Nanobody design against a bacterial putative pterin-4-alpha-carbinolamine dehydratase

A phenylalanine on a helix, one turn from an aspartate, marked the binding site on this target, a bacterial putative pterin-4-alpha-carbinolamine dehydratase. All structures were predicted, and every outcome was computed from them rather than measured.

Target sequence: MQTQSARLSDEEIQVRLLGISDWQLERGELQSTFSLASFPQAIFFVDAIAHIAEVEQHHPDIGIAYDKVTLRIATHSAGGITEKDFKLARRVNQLWQVLSAL

Starting nanobody: DVQLVESGGGLVQPGGSLRLSCAASGRTSSYYIDGWFRQAPGKAREFVVAINDIGSTFDAVSLEGRFTISRDNAKNTVYLQINSLRPEDTAVYYCASLDFDYDPETGYIRLYPYWGQGTLVTVSS

In silico complex, binder last:
């Protein structure tokens, strides 16, 4: 059970980024862009992400540019990046790994 | 635990059509992705098509519109309509479900896959 996360140091962030190499720190947010084969498939991916975010009560900023989906994750109430941000990014990666292997 | 049971496989002629069914039972998650995979003799299992809870679909290959997934929520059943069958479509077809199981003790979603037993489709000239 996760009830609270503390702001991570720059060093802690860099170590965790090694586990999600498709993400990078941009302007204080975890950011990644995923390319889908079509707009409907991009919507399929976003819909699944939205469900995870709503249930886990931690939401990314989502940008859709046709077949590309860009996600930005931070914990604004903590003023930075927390473990919640990395947990969400890992969930997104798990979903993408399932979908991209198809 | 979710149980998936496929039916509808059989022998068909090239150019024919077939509708496979996948009946689900035991589902407790409120969000899931259903899909179809196939495995031809001597080949790796490959993804065919998936459908989410709002009816959006995602397919792994350009199947020229020959493979259509649909779902009947009242029957907890997912279908695969296969049209213009070709000999290379001969395979065991598997129903699969990816359940988004919420664990209230951890507060996280667990992605958990379920598989059916498969149903054989044979396309012979």

Numbering is sequential along each chain, not by an antibody scheme. Initially, the nanobody's CDR2 loop covered that pair, target Phe44 and Asp47, while CDR1 lay against target His51 and CDR3 reached target Val55 and Arg91. Each round changed the parent, the best nanobody so far, and changes were carried forward only where stated.

Round 1 combined Ser56Arg, Phe58Leu and Ile109Leu, and predicted binding was stronger. Where serine had grazed target Phe44, Arg56 lay along target Ile43 and Phe44 and formed a salt bridge with Asp47. Leu58 kept target Gln41 and Phe44, trading Leu99 and Leu102 for Pro40. Leu109 met target Ile52 and Arg91, replacing a Val55 contact and backbone hydrogen bonds. The pose also shifted, so credit could not be divided. This became the parent.

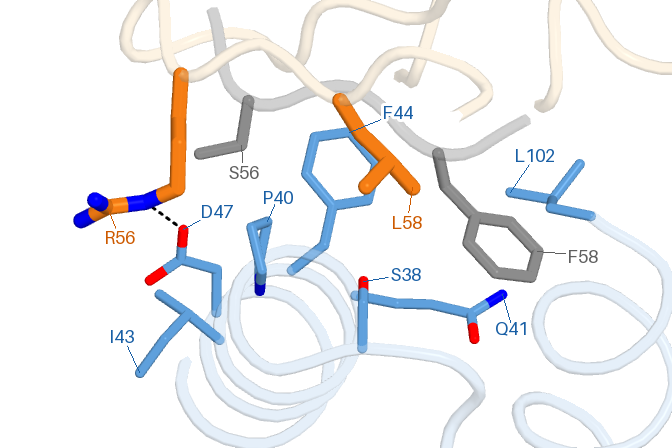
Phe58Leu and Ser56Arg near target Phe44 and Asp47, with old side chains gray, new ones orange and target residues blue. Each close-up shows one of several predicted models, with close polar atoms joined by dashes; the text counts only contacts that most of the models share.

Round 2 tried Asn52Leu, Thr57Asn, Phe100Trp and Leu109Phe, giving a far poorer predicted binder. No reliable pose emerged. Leucine could not preserve Asn52's side-chain hydrogen bond to target Asp47, and the larger aromatics may have crowded target Ile52.

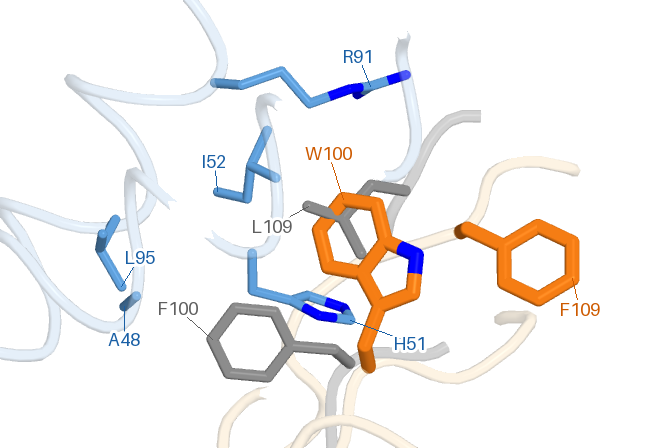
Phe100Trp and Leu109Phe, overlaid on the parent's pose, near target His51, Ile52 and Arg91.

In round 3, Tyr31Asp, Asn52Phe, Arg56Gly and Tyr108Trp made predicted binding much weaker. The complex could not be modelled confidently. Removing the polar partners of target Asp47 while adding a negative charge nearby was a plausible cause.

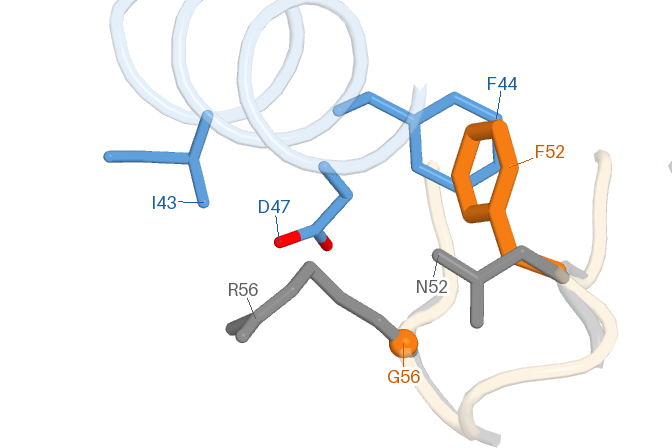
Asn52Phe and Arg56Gly, overlaid on the parent's pose, near target Phe44 and Asp47.

Round 4 introduced Leu58Ser, Phe100Met and Tyr102Arg, with a strongly negative predicted effect. Placement was uncertain. The original side chains had covered target Phe44, Ile52 and Val55 respectively, suggesting a loss of hydrophobic packing across the site.

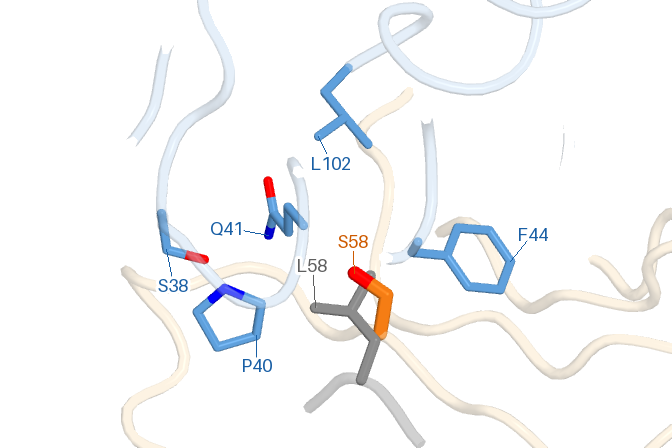
Leu58Ser near target Pro40, Gln41 and Phe44.

Round 5 tested Leu58Asn alone, and predicted binding was weaker. Asparagine still met target Pro40 and Phe44 but lost Gln41. Although close to leucine in size, the polar amide probably suited those nonpolar rings less well.

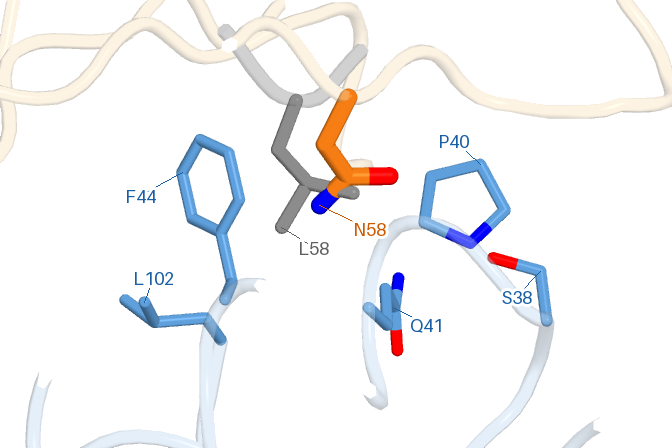
Leu58Asn beside target Pro40, Gln41 and Phe44.

Round 6, Tyr108Glu, gave a better predicted binder and a new parent. Both side chains only brushed target Arg91, so direct contacts did not explain the gain. Longer-range attraction to the positive target Lys87 and Arg91 was one possibility.

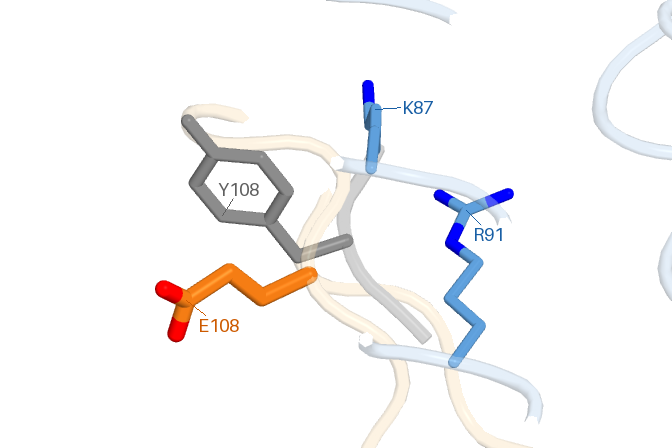
Tyr108Glu near target Lys87 and Arg91.

Round 7 paired Asp53Ser with Leu111Ile, and the predicted effect was positive. Ile111 added target Leu95 to the existing Gln94 and Val98 contacts. Position 53 made no lasting contact either way, though neighbouring binder Ile54 now rested against target Asp47. Removing a negative charge near that aspartate may have helped, but neither change was isolated. Both were kept.

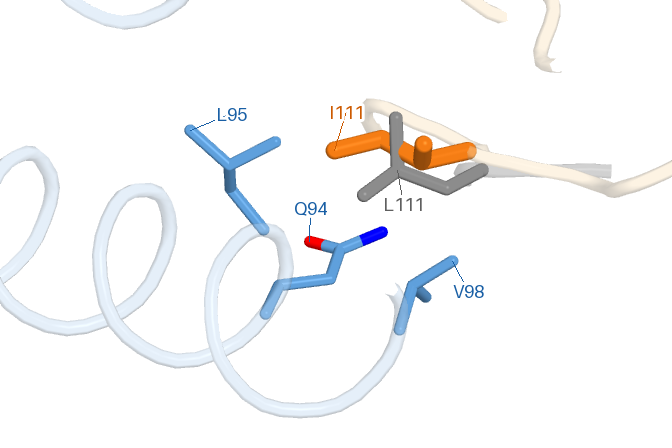
Leu111Ile against target Gln94, Leu95 and Val98.

With Ile51Leu, Leu58Val, Tyr102Arg and Pro113Ile in round 8, predicted binding was much weaker. Positions 51 and 58 kept their contacts, and Ile113 packed more closely against target Val98 and Leu102. However, Arg102 lost tyrosine's packing against target Val55 and Arg91, and binder Gly107 and Leu109 lost backbone hydrogen bonds. Disturbance of CDR3 apparently outweighed a new salt bridge between binder Glu108 and target Arg91.

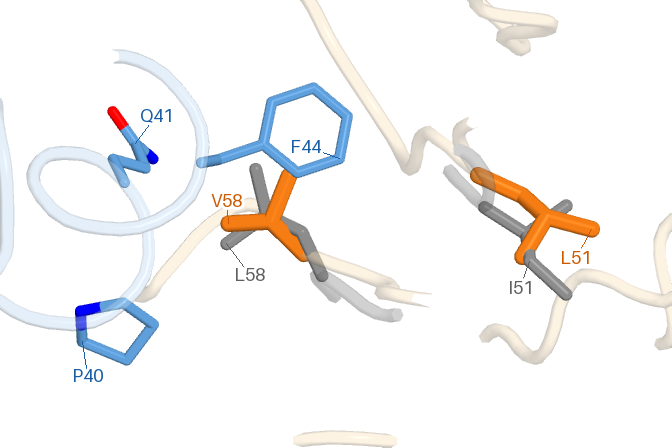
Leu58Val and Ile51Leu near target Pro40, Gln41 and Phe44.

Round 9, Tyr102His with Ile111Leu, produced a poorer predicted binder. His102 retained target Val55 but not Arg91, while Leu111 lost target Val98. The smaller ring may have been unable to span the surface that tyrosine covered, though either change could have contributed.

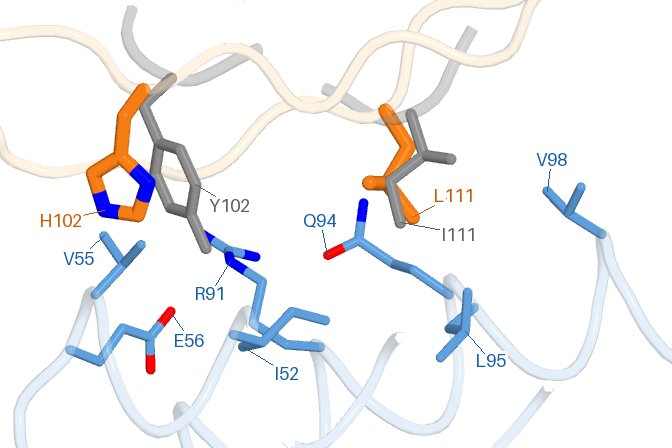
Ile111Leu and Tyr102His near target Val55, Arg91 and Val98.

Round 10 combined Asn52Phe, Leu58Lys, Glu108Trp and Tyr112Glu, and the predicted effect was strongly negative. Without a dependable pose, causes could only be inferred: the changes removed a hydrogen-bond partner of target Asp47, put a charge beside target Phe44 and discarded the favourable glutamate.

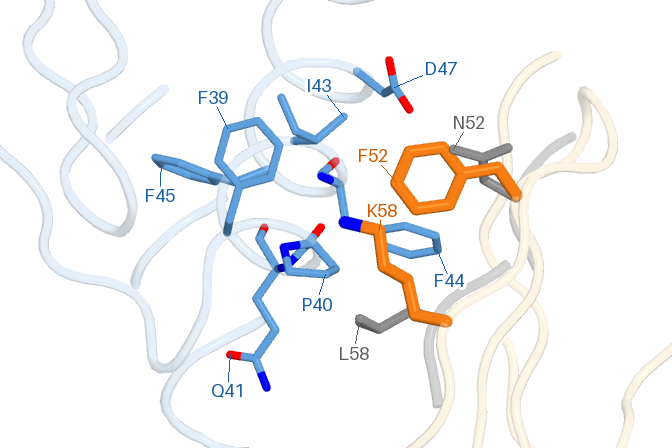
Asn52Phe and Leu58Lys, overlaid on the parent's pose, near target Pro40, Phe44 and Asp47.

In round 11, Tyr31Phe, Asn52Trp, Ile54Pro and Phe100Pro yielded a far poorer predicted binder. Its position was unresolved. Proline probably could not replace Phe100 against target Ala48, His51, Ile52 and Leu95, and both prolines may have distorted their loops.

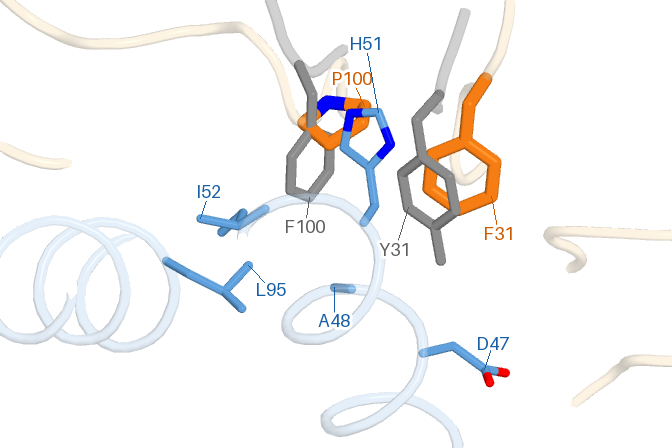
Phe100Pro and Tyr31Phe, overlaid on the parent's pose, near target Ala48, His51 and Ile52.

Round 12 tested Tyr31Phe alone, and predicted binding was about the same. The ring kept target Ala48 and His51 and also touched Asp47, suggesting that the hydroxyl was dispensable. The parent stayed.

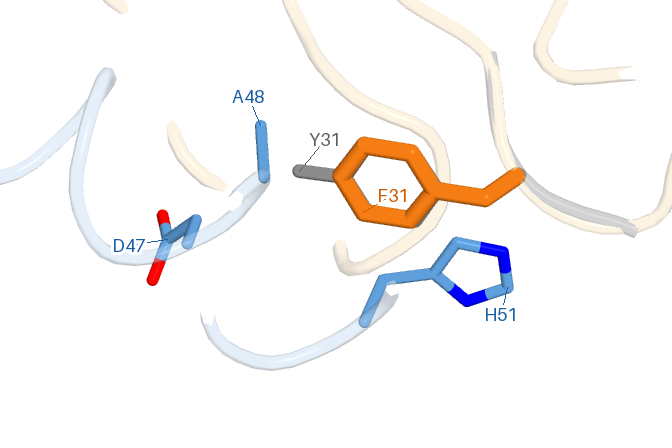
Tyr31Phe beside target Asp47, Ala48 and His51.

Round 13 brought Tyr31His, Ala50Tyr, Leu58Gln and Leu98Asp, and predicted binding was far weaker. No trustworthy arrangement was found. Tyrosine may have overfilled alanine's space against target Phe44, while aspartate put a charge where leucine had met target Val98.

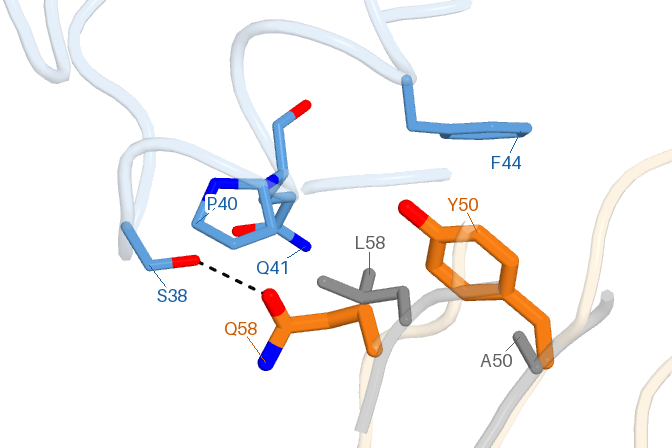
Leu58Gln and Ala50Tyr near target Pro40, Gln41 and Phe44.

For Ala50Val, Leu58Ser and Gly107Tyr in round 14, the predicted effect was strongly negative. Val50 still met target Phe44, and Tyr107 preserved the backbone hydrogen bond to target Arg91. Ser58 lost target Pro40 and Gln41, consistent with the cost of a polar residue in round 5, though binder Tyr31, Ile54 and Tyr102 also lost contacts.

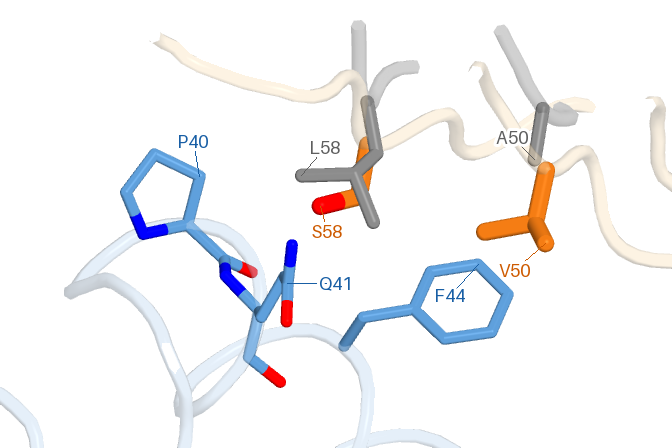
Leu58Ser and Ala50Val near target Pro40, Gln41 and Phe44.

Round 15 tried Asn52Leu, Arg56Ser and Ile111Leu, giving a much poorer predicted binder. Leu111 kept isoleucine's contacts. Leu52 touched target Phe44 and Asp47 without the hydrogen bond, and Ser56 lost the salt bridge. Nonpolar contact seemed an inadequate substitute for polar partners at that carboxylate.

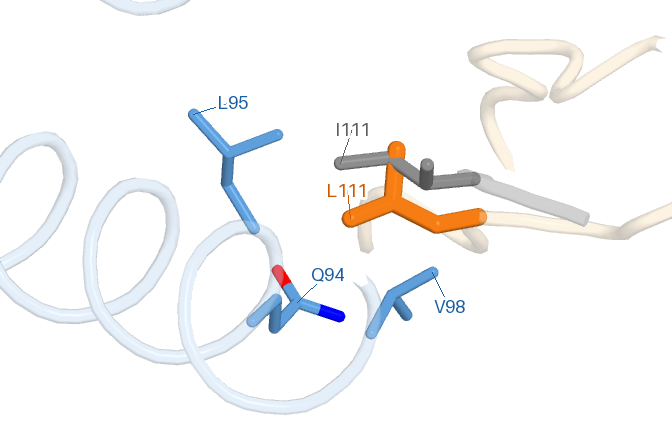
Ile111Leu against target Gln94, Leu95 and Val98.

In round 16, Ile51Val and Arg56Ser made predicted binding weaker. Position 51 remained marginal to target Phe44, whereas Ser56 gave up arginine's packing and salt bridge, making it the likelier cause. New hydrogen bonds from binder Tyr31 to target Asp47 and the Ala48 backbone apparently did not compensate.

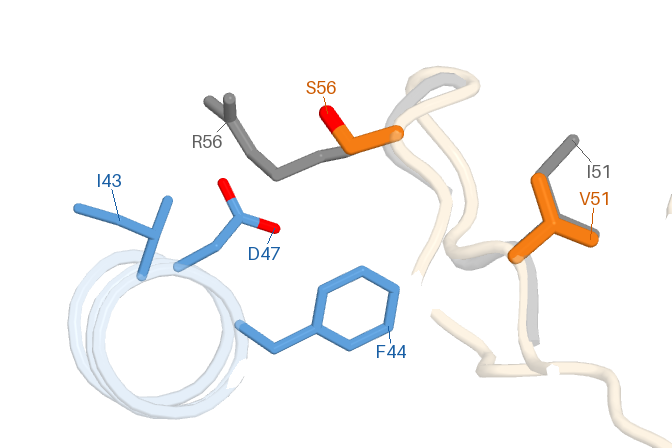
Arg56Ser and Ile51Val near target Ile43, Phe44 and Asp47.

Round 17 combined Ser29Ala, Tyr31Phe, Ile33Ala and Ile111Leu, and predicted binding was stronger. Position 29 had no stable contact, Ala33 still met target Phe44, and Leu111 kept the same partners. Phe31 added target Asp47, and binder Leu109 gained packing against target Gln94. These small differences did not clearly explain the gain, especially as Tyr31Phe alone had been neutral. This became the parent.

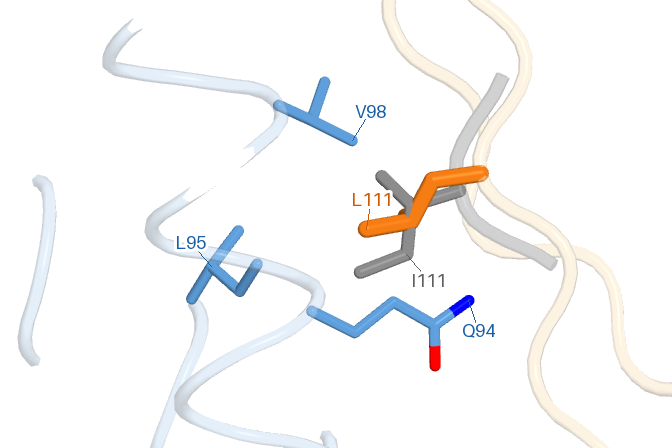
Ile111Leu beside target Gln94, Leu95 and Val98.

Round 18 paired Phe31Leu with Ile51Thr, and the predicted effect was strongly negative. Leu31 lost target Asp47 and Ala48 and only skimmed His51, suggesting that a broad ring fitted better. Thr51, like isoleucine, scarcely reached target Phe44, but it may have unsettled CDR2, since binder Arg56 lost its contact with that ring.

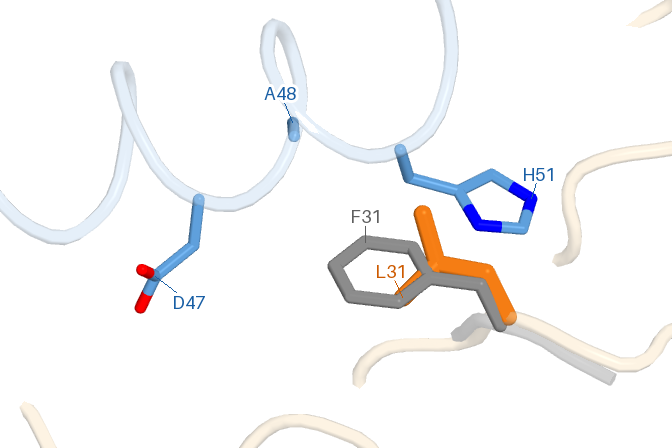
Phe31Leu near target Asp47, Ala48 and His51.

With Ile54Pro and Leu109Asn in round 19, predicted binding was much weaker. Pro54 lost contact with target Asp47. Asn109 retained target Arg91 but lost Ile52 and Gln94, including the backbone hydrogen bond to the latter. Either loop could have accounted for the decline.

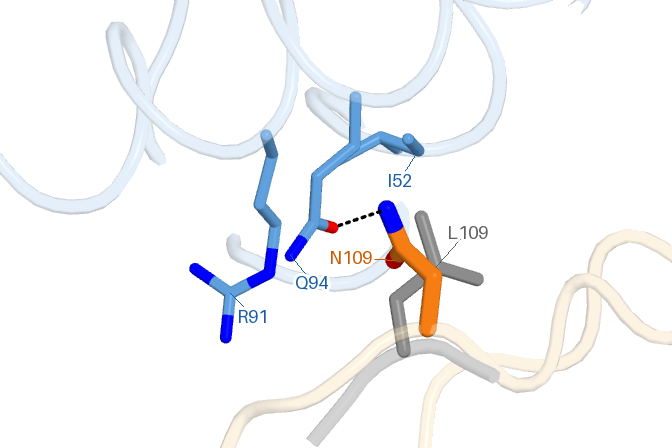
Leu109Asn near target Ile52, Arg91 and Gln94.

The best design came from round 17 and was a far better predicted binder than the start, with a confidently modelled interface. It carried Ser29Ala, Tyr31Phe, Ile33Ala, Asp53Ser, Ser56Arg, Phe58Leu, Tyr108Glu and Ile109Leu.

Final nanobody: DVQLVESGGGLVQPGGSLRLSCAASGRTASFYADGWFRQAPGKAREFVVAINSIGRTLDAVSLEGRFTISRDNAKNTVYLQINSLRPEDTAVYYCASLDFDYDPETGELRLYPYWGQGTLVTVSS

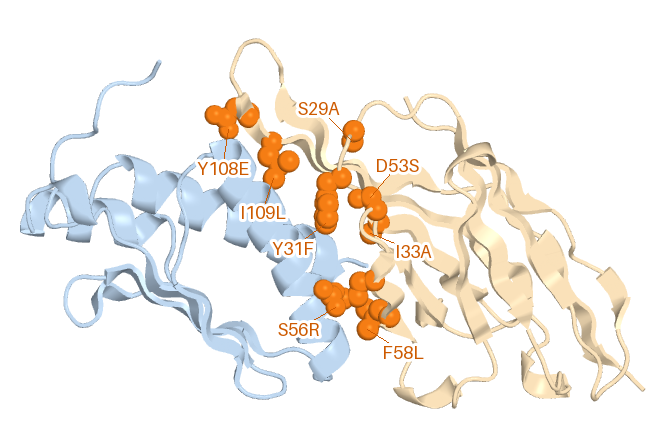
The final complex, with the target pale blue, the binder pale orange and side chains differing from the start as orange spheres.

Overall, the predictions favoured a binder that surrounded target Phe44 with compact nonpolar side chains (Ala33, Ala50 and Leu58) and gave target Asp47 polar partners (Asn52 and Arg56). They favoured aromatic rings at binder positions 31 and 100 over target Ala48 and His51, and binder Tyr102 across target Val55 and Arg91. Along the target helix from Arg91 to Val98, the preferred binder offered Leu98, Leu109, leucine or isoleucine at 111, and backbone hydrogen bonds from 107 and 109, with Glu108 nearby.

Single changes supported only leucine over asparagine at 58, glutamate over tyrosine at 108, and either phenylalanine or tyrosine at 31; the rest was inferred from contacts and combined changes. Within that limit, the predictions argued against polar residues at binder position 58, hydrophobic replacements for Asn52, shortening Arg56, replacing the rings at 31, 100 or 102 with non-aromatic side chains, and introducing proline into the contacting loops.